Mutating a minibinder against ribosome hibernation promoting factor

The target is ribosome hibernation promoting factor from a Nitrospinota bacterium.

Target sequence: MQLHIHGRKVEVTPALKDYALQKALVVRKFLDLNIRANITLSVDKFRQIAEVTVTGNGVNMHGKEESEDMYASIDLVMDKIVTQAKKYKEKHKEHDHVRGSEISPDLSVTEEL

Starting binder: NEEEEETAEDRELETVMRRIVAYLKRVRDDPELRELGLQFLRSLMERVSPGNRRLRAAFERAIEEYENNQ

Co-folded model of the target and the binder:
Amino acid sequence: MQLHIHGRKVEVTPALKDYALQKALVVRKFLDLNIRANITLSVDKFRQIAEVTVTGNGVNMHGKEESEDMYASIDLVMDKIVTQAKKYKEKHKEHDHVRGSEISPDLSVTEEL
Amino acid sequence: NEEEEETAEDRELETVMRRIVAYLKRVRDDPELRELGLQFLRSLMERVSPGNRRLRAAFERAIEEYENNQ
């Protein structure tokens, strides 16, 4: 899994970056693929905006949410992605294997202020 | 005993801890997701300022609560 976090005129603190990472790892559980996740955090006036694109071999998922709290916006958008990931997994269920996959995929985190 | 000076990072770590605790409450019947949250709490606790005993204790209490809650 490749994960990229971009702050657009938003300070992406280490805690905020780590929270976004945690949420992305939850999404990874439902996708048995090499995926790329791009998270863009931005502000427009008082709106805290979190936008996510997940791409991979045959997967293309997108969400955008906003609220007054960036952590809440991340929760909202990632819940939307999890819903899409679950639907994808159900459509591509070839067998019922819930195994201990490695939970430490290759992650690259970049920050742009 | 009075609290030592909290850093800005300590305050954000506390915010994240509270959200992870809420997450743990929602996923407690999924062992893989629960362990993911616990590993995350342990990682964040290492970043708490050494003198911030209150926040460190809060992390330890949260970890213990969900580690042994079967």
């Amino acid at each position: 899994m490749q994960l990229h976090i971009h702050g657009r005129k938003v300070e992406v603190t280490p805690a905020l970056k780590d929270y976004a990472l945690q949420k992305a790892l939850v999404v990874r559980k439902f996708l048995d693929l090499n995926i790329r996740a791009n998270i863009t955090l931005s502000v427009d006036k008082f709106r805290q905006i979190a936008e996510v694109t997940v791409t991979g071999n045959g997967v293309n998922m997108h969400g955008k949410e906003e609220s007054e709290d960036m952590y809440a916006s991340i929760d909202l958008v990632m819940d939307k992605i999890v819903t899409q990931a679950k639907k994808y997994k159900e459509k591509h269920k070839e067998h019922d294997h819930v195994r201990g996959s490695e939970i430490s995929p290759d992650l690259s985190v970049t920050e742009e202020l | 005993n009075e609290e030592e000076e909290e850093t800005a990072e300590d305050r954000e770590l506390e915010t994240v801890m509270r959200r992870i605790v809420a997450y743990l409450k929602r996923v407690r019947d999924d062992p893989e997701l629960r362990e993911l949250g616990l590993q995350f709490l342990r990682s964040l606790m290492e970043r708490v300022s050494p003198g911030n005993r209150r926040l460190r204790a809060a992390f330890e209490r949260a970890i213990e609560e969900y580690e042994n809650n079967q």

All structures and binding outcomes here are computed predictions, not laboratory measurements.

Problem. The binder's Leu36, in its second helix, rests on the target's Gln22, Leu25 and Val26. How does isoleucine in its place affect recognition?

Solution. Predicted recognition looks essentially the same, so the starting design remains the incumbent, or best so far. Ile36 touches the target's Leu25 and Lys29, and the binder's Asp30 loses its salt bridge to Lys29. Either hydrophobic shape seems adequate at this stage.

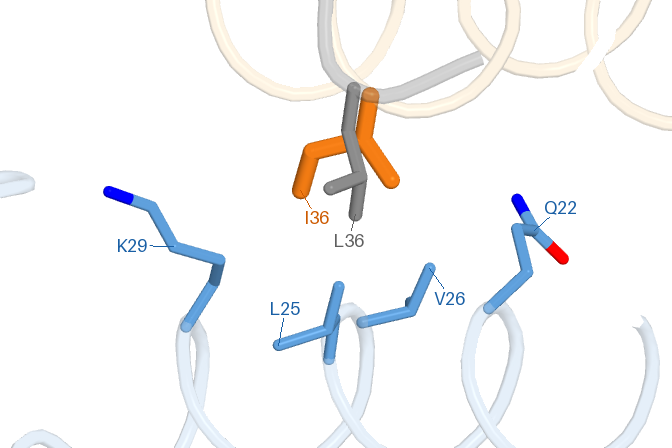
Isoleucine (orange) in place of Leu36 (gray), with the target's Gln22, Leu25, Val26 and Lys29 (blue). Each close-up shows one of several predicted models, with close polar atoms joined by dashes; only those that persist from model to model count as bonds in the text.

Problem. The binder's Leu44, also in the second helix, lies against the target's Asp18. Does isoleucine in its place improve recognition?

Solution. Yes, predicted recognition improves greatly, and this mutant becomes the incumbent. Ile44 only grazes Asp18, and the binder's Thr15 leaves the target's Tyr71. Less hydrocarbon against a charged group may help, but the contacts do not explain so large a gain.

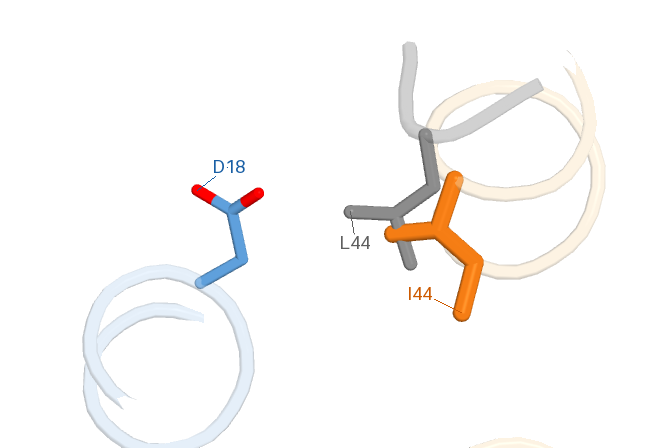
Isoleucine in place of Leu44, with the target's Asp18.

Problem. The binder's Arg47, late in the second helix, touches the target's Pro14 and forms a salt bridge with Asp18. Rate histidine in its place: helps, hurts, or neutral?

Solution. It hurts badly in the prediction, which finds no reliable binding position. Histidine is shorter and mostly uncharged, so it probably cannot sustain the salt bridge.

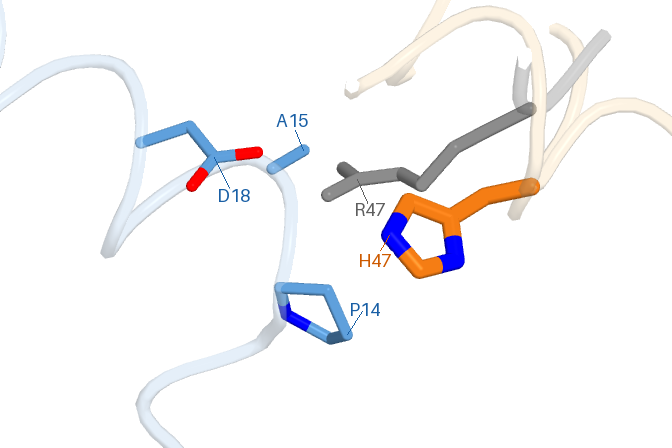
Histidine in place of Arg47, with the target's Pro14, Ala15 and Asp18.

Problem. The binder's Glu12, in the first helix, hydrogen-bonds to the target's Thr13 and Tyr71 and nestles against them and Ala15. What verdict would you give arginine in its place?

Solution. Very unfavourable; predicted binding drops, and the mutant's placement is uncertain. The target's hydroxyl groups likely suit a carboxylate acceptor better than a long, positive donor.

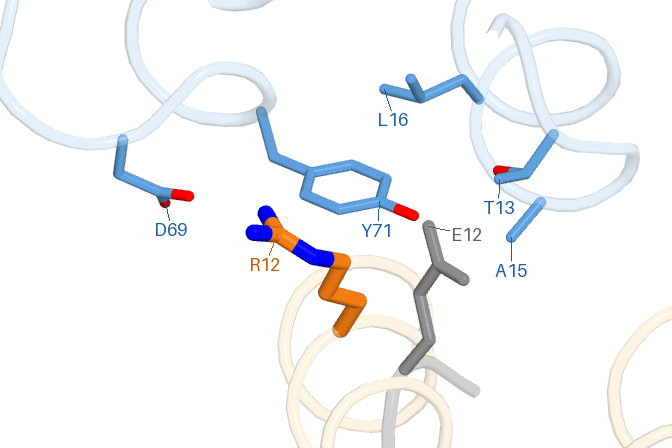
Arginine in place of Glu12, with target residues including Thr13, Ala15 and Tyr71.

Problem. The binder's Val16, in the first helix, sits against the target's Tyr19 and Tyr71. How would you describe the impact of alanine in its place?

Solution. Strongly negative, most likely, with no convincing complex predicted. A lone methyl group presumably leaves a gap beside the rings.

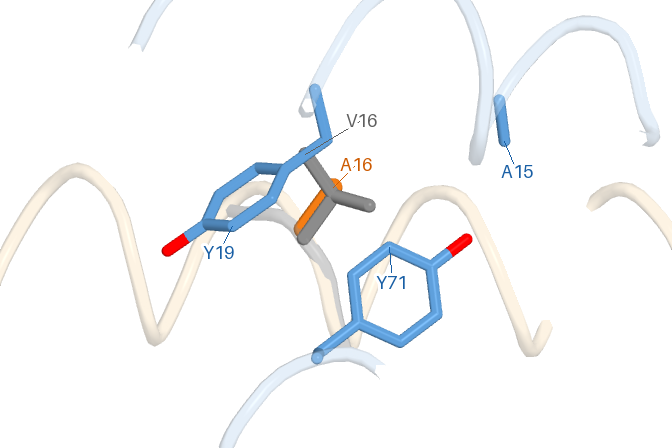
Alanine in place of Val16, laid onto the earlier design's pose, with the target's Ala15, Tyr19 and Tyr71.

Problem. Any binding penalty from isoleucine in place of the same Val16, beside those target tyrosines?

Solution. Yes, a penalty is predicted. Ile16 keeps both tyrosines and reaches the target's Ala15. The binder's Thr15 regains Tyr71, but its Ile20 loses the target's Gln22. Extra bulk may shift the helix, suggesting that valine already fills the space.

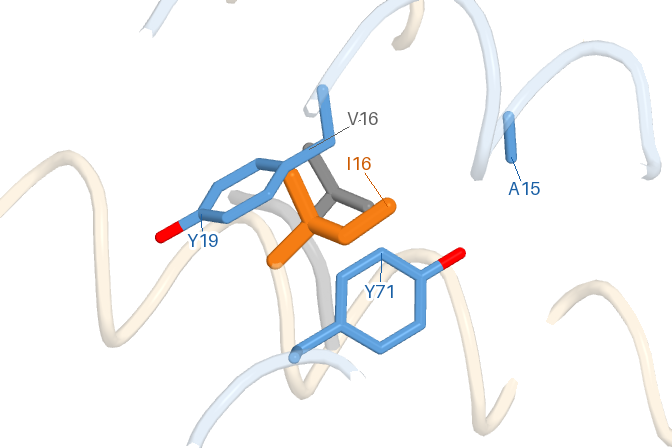
Isoleucine in place of Val16, with the target's Ala15, Tyr19 and Tyr71.

Problem. The binder's Ile20, a helical turn further along, contacts the target's Tyr19 and Gln22. What does threonine in its place do to recognition?

Solution. Predicted recognition improves, giving a new incumbent. Thr20 merely brushes Tyr19, while the binder's Leu36 gains a backbone hydrogen bond with Gln22. On the target's Tyr71, the binder's Thr15 gains packing and Glu12 loses it. A smaller, polar side chain may let Gln22 settle against the second helix.

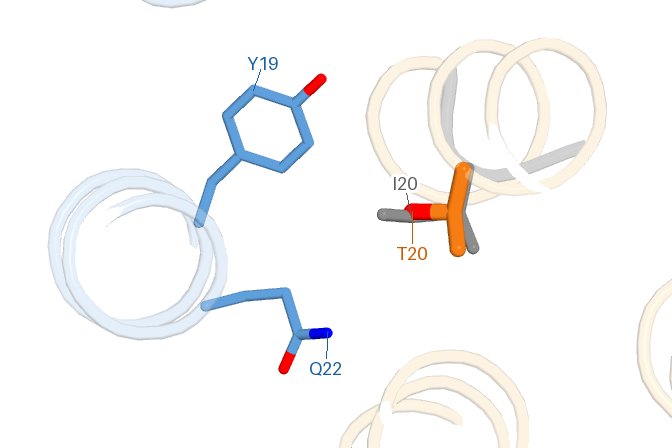
Threonine in place of Ile20, with the target's Tyr19 and Gln22.

Problem. The binder's Arg47 now hydrogen-bonds to the backbone of the target's Pro14, besides touching that residue and pairing with Asp18. Does histidine in its place improve recognition here?

Solution. No, predicted recognition worsens sharply. His47 makes no lasting contact. The binder's Glu12 regains packing on the target's Tyr71, but the new Leu36 hydrogen bond disappears. Arginine's reach and charge again seem important.

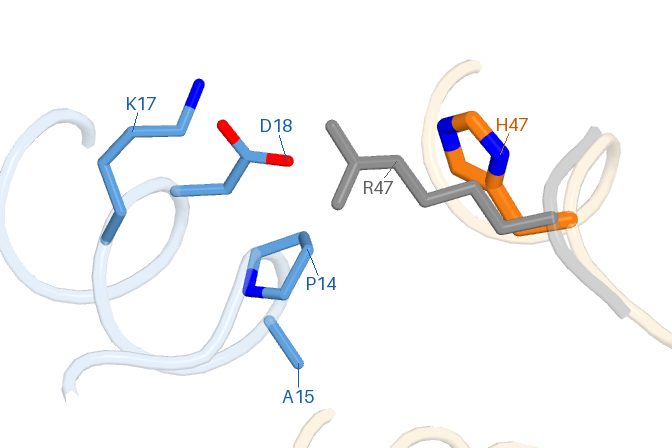
Histidine in place of Arg47, with the target's Pro14, Ala15, Lys17 and Asp18.

Problem. The binder's Arg19, in the first helix, lies along the target's Tyr19, Tyr71 and Ala72 and forms salt bridges with Asp69 and Asp75. Rate lysine in its place: helps, hurts, or neutral?

Solution. It is predicted to hurt considerably. Lys19 keeps the tyrosines and Asp75 but loses Ala72 and Asp69, and the Leu36 hydrogen bond goes too. Charge alone seems insufficient: arginine's broad guanidinium group can span aspartates that lysine's compact tip apparently cannot.

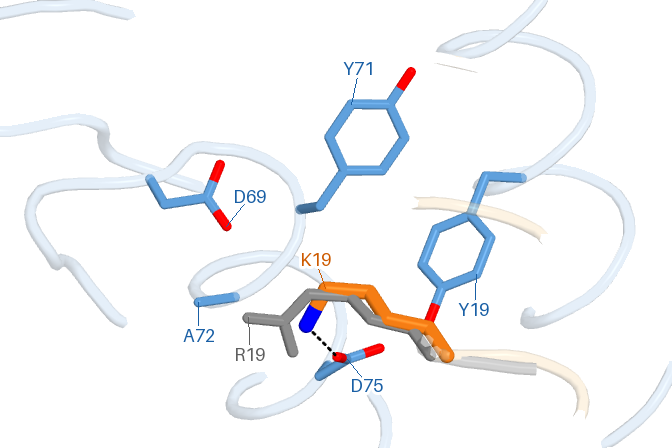
Lysine in place of Arg19, with the target's Tyr19, Asp69, Tyr71, Ala72 and Asp75.

Problem. The binder's Leu33, early in the second helix, leans on the target's Val26 and Lys29. What is your verdict on aspartate in its place?

Solution. Very unfavourable; computed binding falls. Asp33 touches Lys29 and forms a salt bridge with it but abandons Val26, while the binder's Arg47 slips off the target's Pro14. An exposed ion pair probably cannot repay the lost hydrophobic cover.

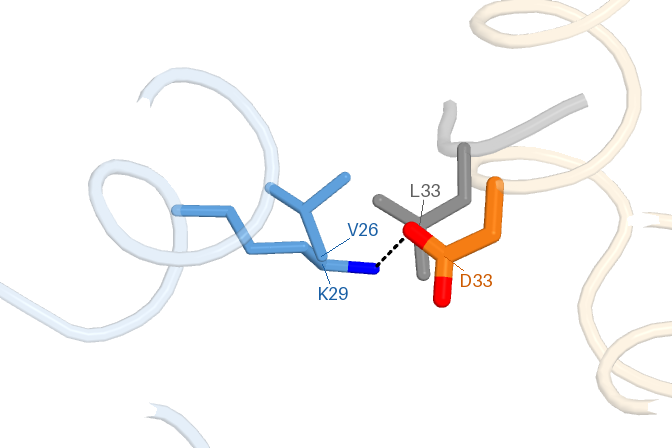
Aspartate in place of Leu33, with the target's Val26 and Lys29.

Problem. The binder's Tyr23, in the first helix, covers the target's Val26. How would you describe the impact of tryptophan in its place?

Solution. Positive, according to the prediction, and this mutant takes over as incumbent. Trp23 has the same partner, Val26. Its larger ring may bury the valine more fully, though no new contact confirms this.

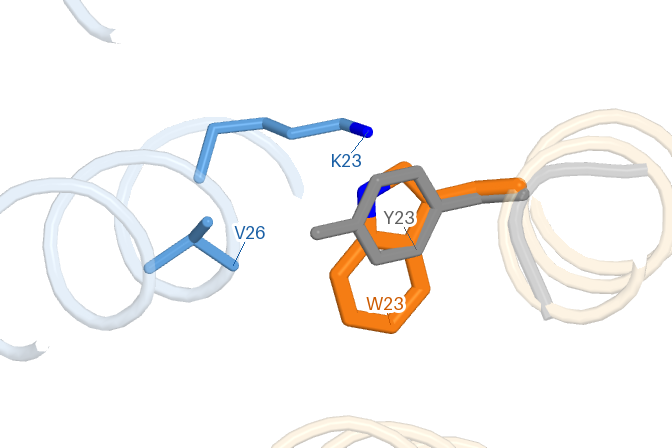
Tryptophan in place of Tyr23, with the target's Lys23 and Val26.

Problem. The binder's Leu36 now rests on the target's Leu25 and Val26 and has its backbone hydrogen bond with Gln22. Any penalty from isoleucine in its place?

Solution. Yes, this time a penalty is predicted. Ile36 retains only Val26, although the binder's Asp30 pairs with the target's Lys29. Branching near the backbone may disturb the Gln22 hydrogen bond, which the starting design did not have to lose.

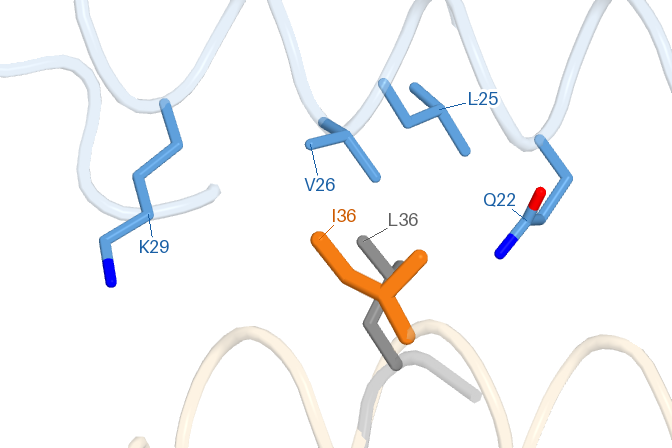
Isoleucine in place of Leu36, with the target's Gln22, Leu25, Val26 and Lys29.

Problem. With Trp23 present, the binder's Arg47 still touches the target's Pro14 and pairs with Asp18. How does histidine in its place affect recognition?

Solution. Predicted recognition suffers greatly. His47 scarcely reaches Asp18. Once more the binder's Glu12 gains packing on the target's Tyr71 and the Leu36 hydrogen bond is lost. Improvements elsewhere apparently cannot replace this salt bridge.

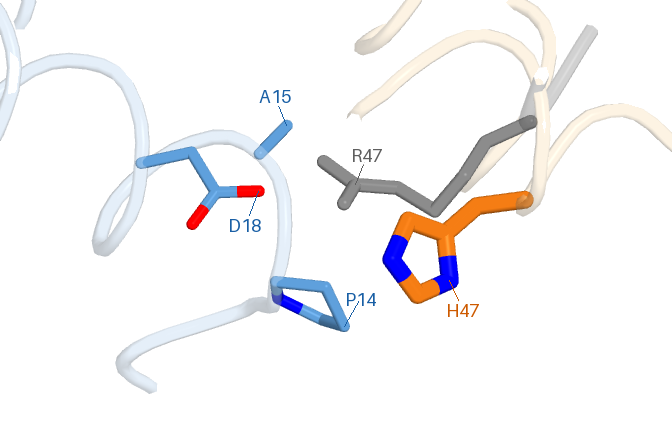
Histidine in place of Arg47, with the target's Pro14, Ala15 and Asp18.

Problem. The binder's Val16 still meets the target's Tyr19 and Tyr71. Does leucine in its place improve recognition?

Solution. No, predicted recognition is much worse. Leu16 keeps the tyrosines and adds the target's Ala15. However, the binder loses hydrogen bonds from Glu12 to Tyr71 and Leu36 to Gln22, plus its Arg26 salt bridge to the target's Asp79. As with isoleucine, extra bulk probably displaces neighbouring contacts.

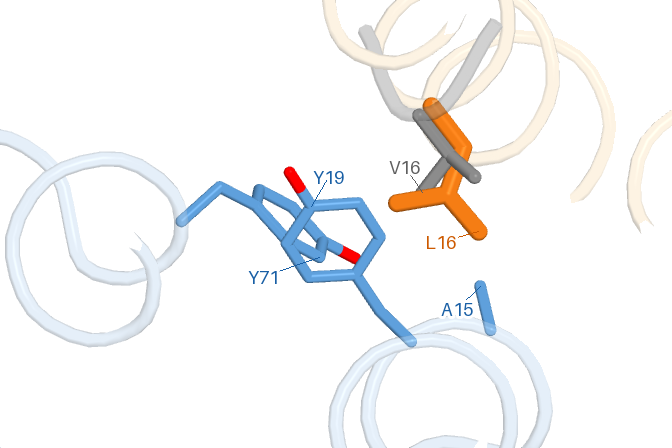
Leucine in place of Val16, with the target's Ala15, Tyr19 and Tyr71.

Problem. The binder's Phe40, midway along the second helix, spans the target's Asp18, Tyr19 and Gln22. Rate leucine in its place: helps, hurts, or neutral?

Solution. It hurts modelled binding severely. Leu40 keeps Tyr19 and Gln22 but misses Asp18. The Leu36 hydrogen bond vanishes, though the binder's Glu12 gains packing on the target's Tyr71. This surface seems to need a broad, flat ring.

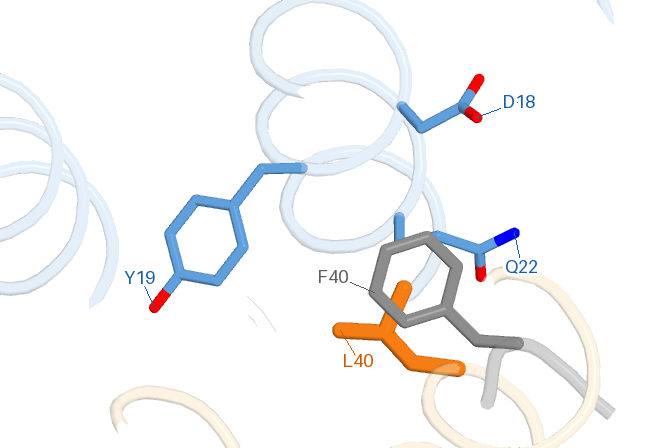
Leucine in place of Phe40, with the target's Asp18, Tyr19 and Gln22.

Problem. What verdict would you give glutamine in place of the same Phe40, over the target's Asp18, Tyr19 and Gln22?

Solution. Very unfavourable; the prediction yields no trustworthy arrangement of the two proteins. Despite the polar neighbours, a flexible amide presumably cannot supply the ring's packing.

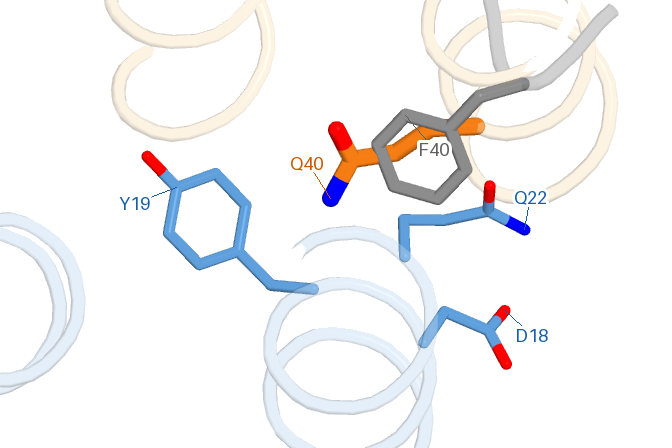
Glutamine in place of Phe40, with the target's Asp18, Tyr19 and Gln22.

Problem. The binder's Leu13, in the first helix, just skims the target's Ala15. How would you describe the impact of methionine in its place?

Solution. Strongly negative in the prediction. Met13 settles onto Ala15, and the binder's Asp30 gains a salt bridge with the target's Lys29. These added contacts leave the decline unexplained.

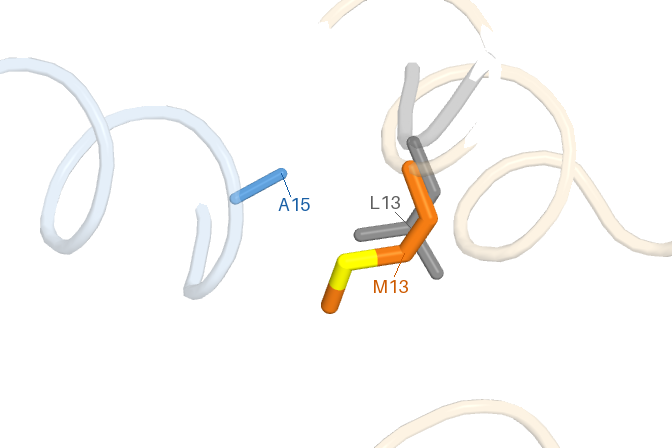
Methionine in place of Leu13, with the target's Ala15.

Problem. The binder's Gln39, in the second helix, has no consistent contact with the target. Any penalty from glutamate in its place?

Solution. None is predicted, and no bonus either, so the incumbent stays. Glu39 also stays clear of the target, which probably makes its charge unimportant.

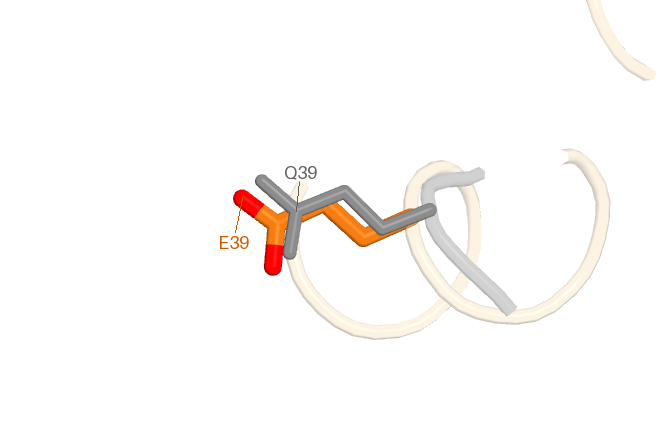
Glutamate in place of Gln39, with no target residue close enough to draw.

The best design carries isoleucine in place of Leu44, threonine in place of Ile20 and tryptophan in place of Tyr23. It is predicted to bind far better than the start, with a confidently modelled interface.

Final binder: NEEEEETAEDRELETVMRRTVAWLKRVRDDPELRELGLQFLRSIMERVSPGNRRLRAAFERAIEEYENNQ

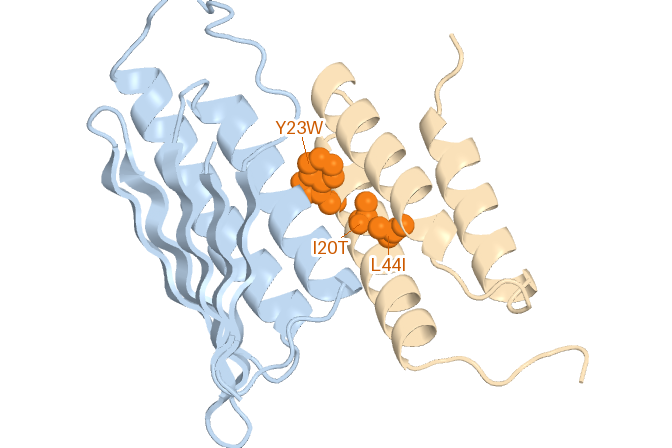
The final complex, with the target pale blue, the binder pale orange and the changed side chains as orange spheres.

On the binder's first helix, the predictions favor Glu12 accepting hydrogen bonds from the target's Thr13 and Tyr71, a valine-sized residue at 16 against Tyr19 and Tyr71, and Arg19 spanning Asp69 and Asp75. Position 23 does best with a large aromatic over the target's Val26, while the binder's Arg26 pairs with Asp79.

On the second helix, they favor hydrophobic Leu33, finally resting on the target's Phe30, and Leu36 on Leu25 and Val26 with its backbone bonded to Gln22. The binder's Phe40 supplies a ring across the target's Asp18, Tyr19 and Gln22, and Arg47 a long, positive partner for Asp18. Light contact from Thr20 and Ile44 is preferred.

The predictions argue against reversing the charge at binder position 12, resizing 16, shortening Arg19 or Arg47, putting an acid at 33, removing the ring at 40 or using methionine at 13. Extra contacts alone do not make a better predicted binder.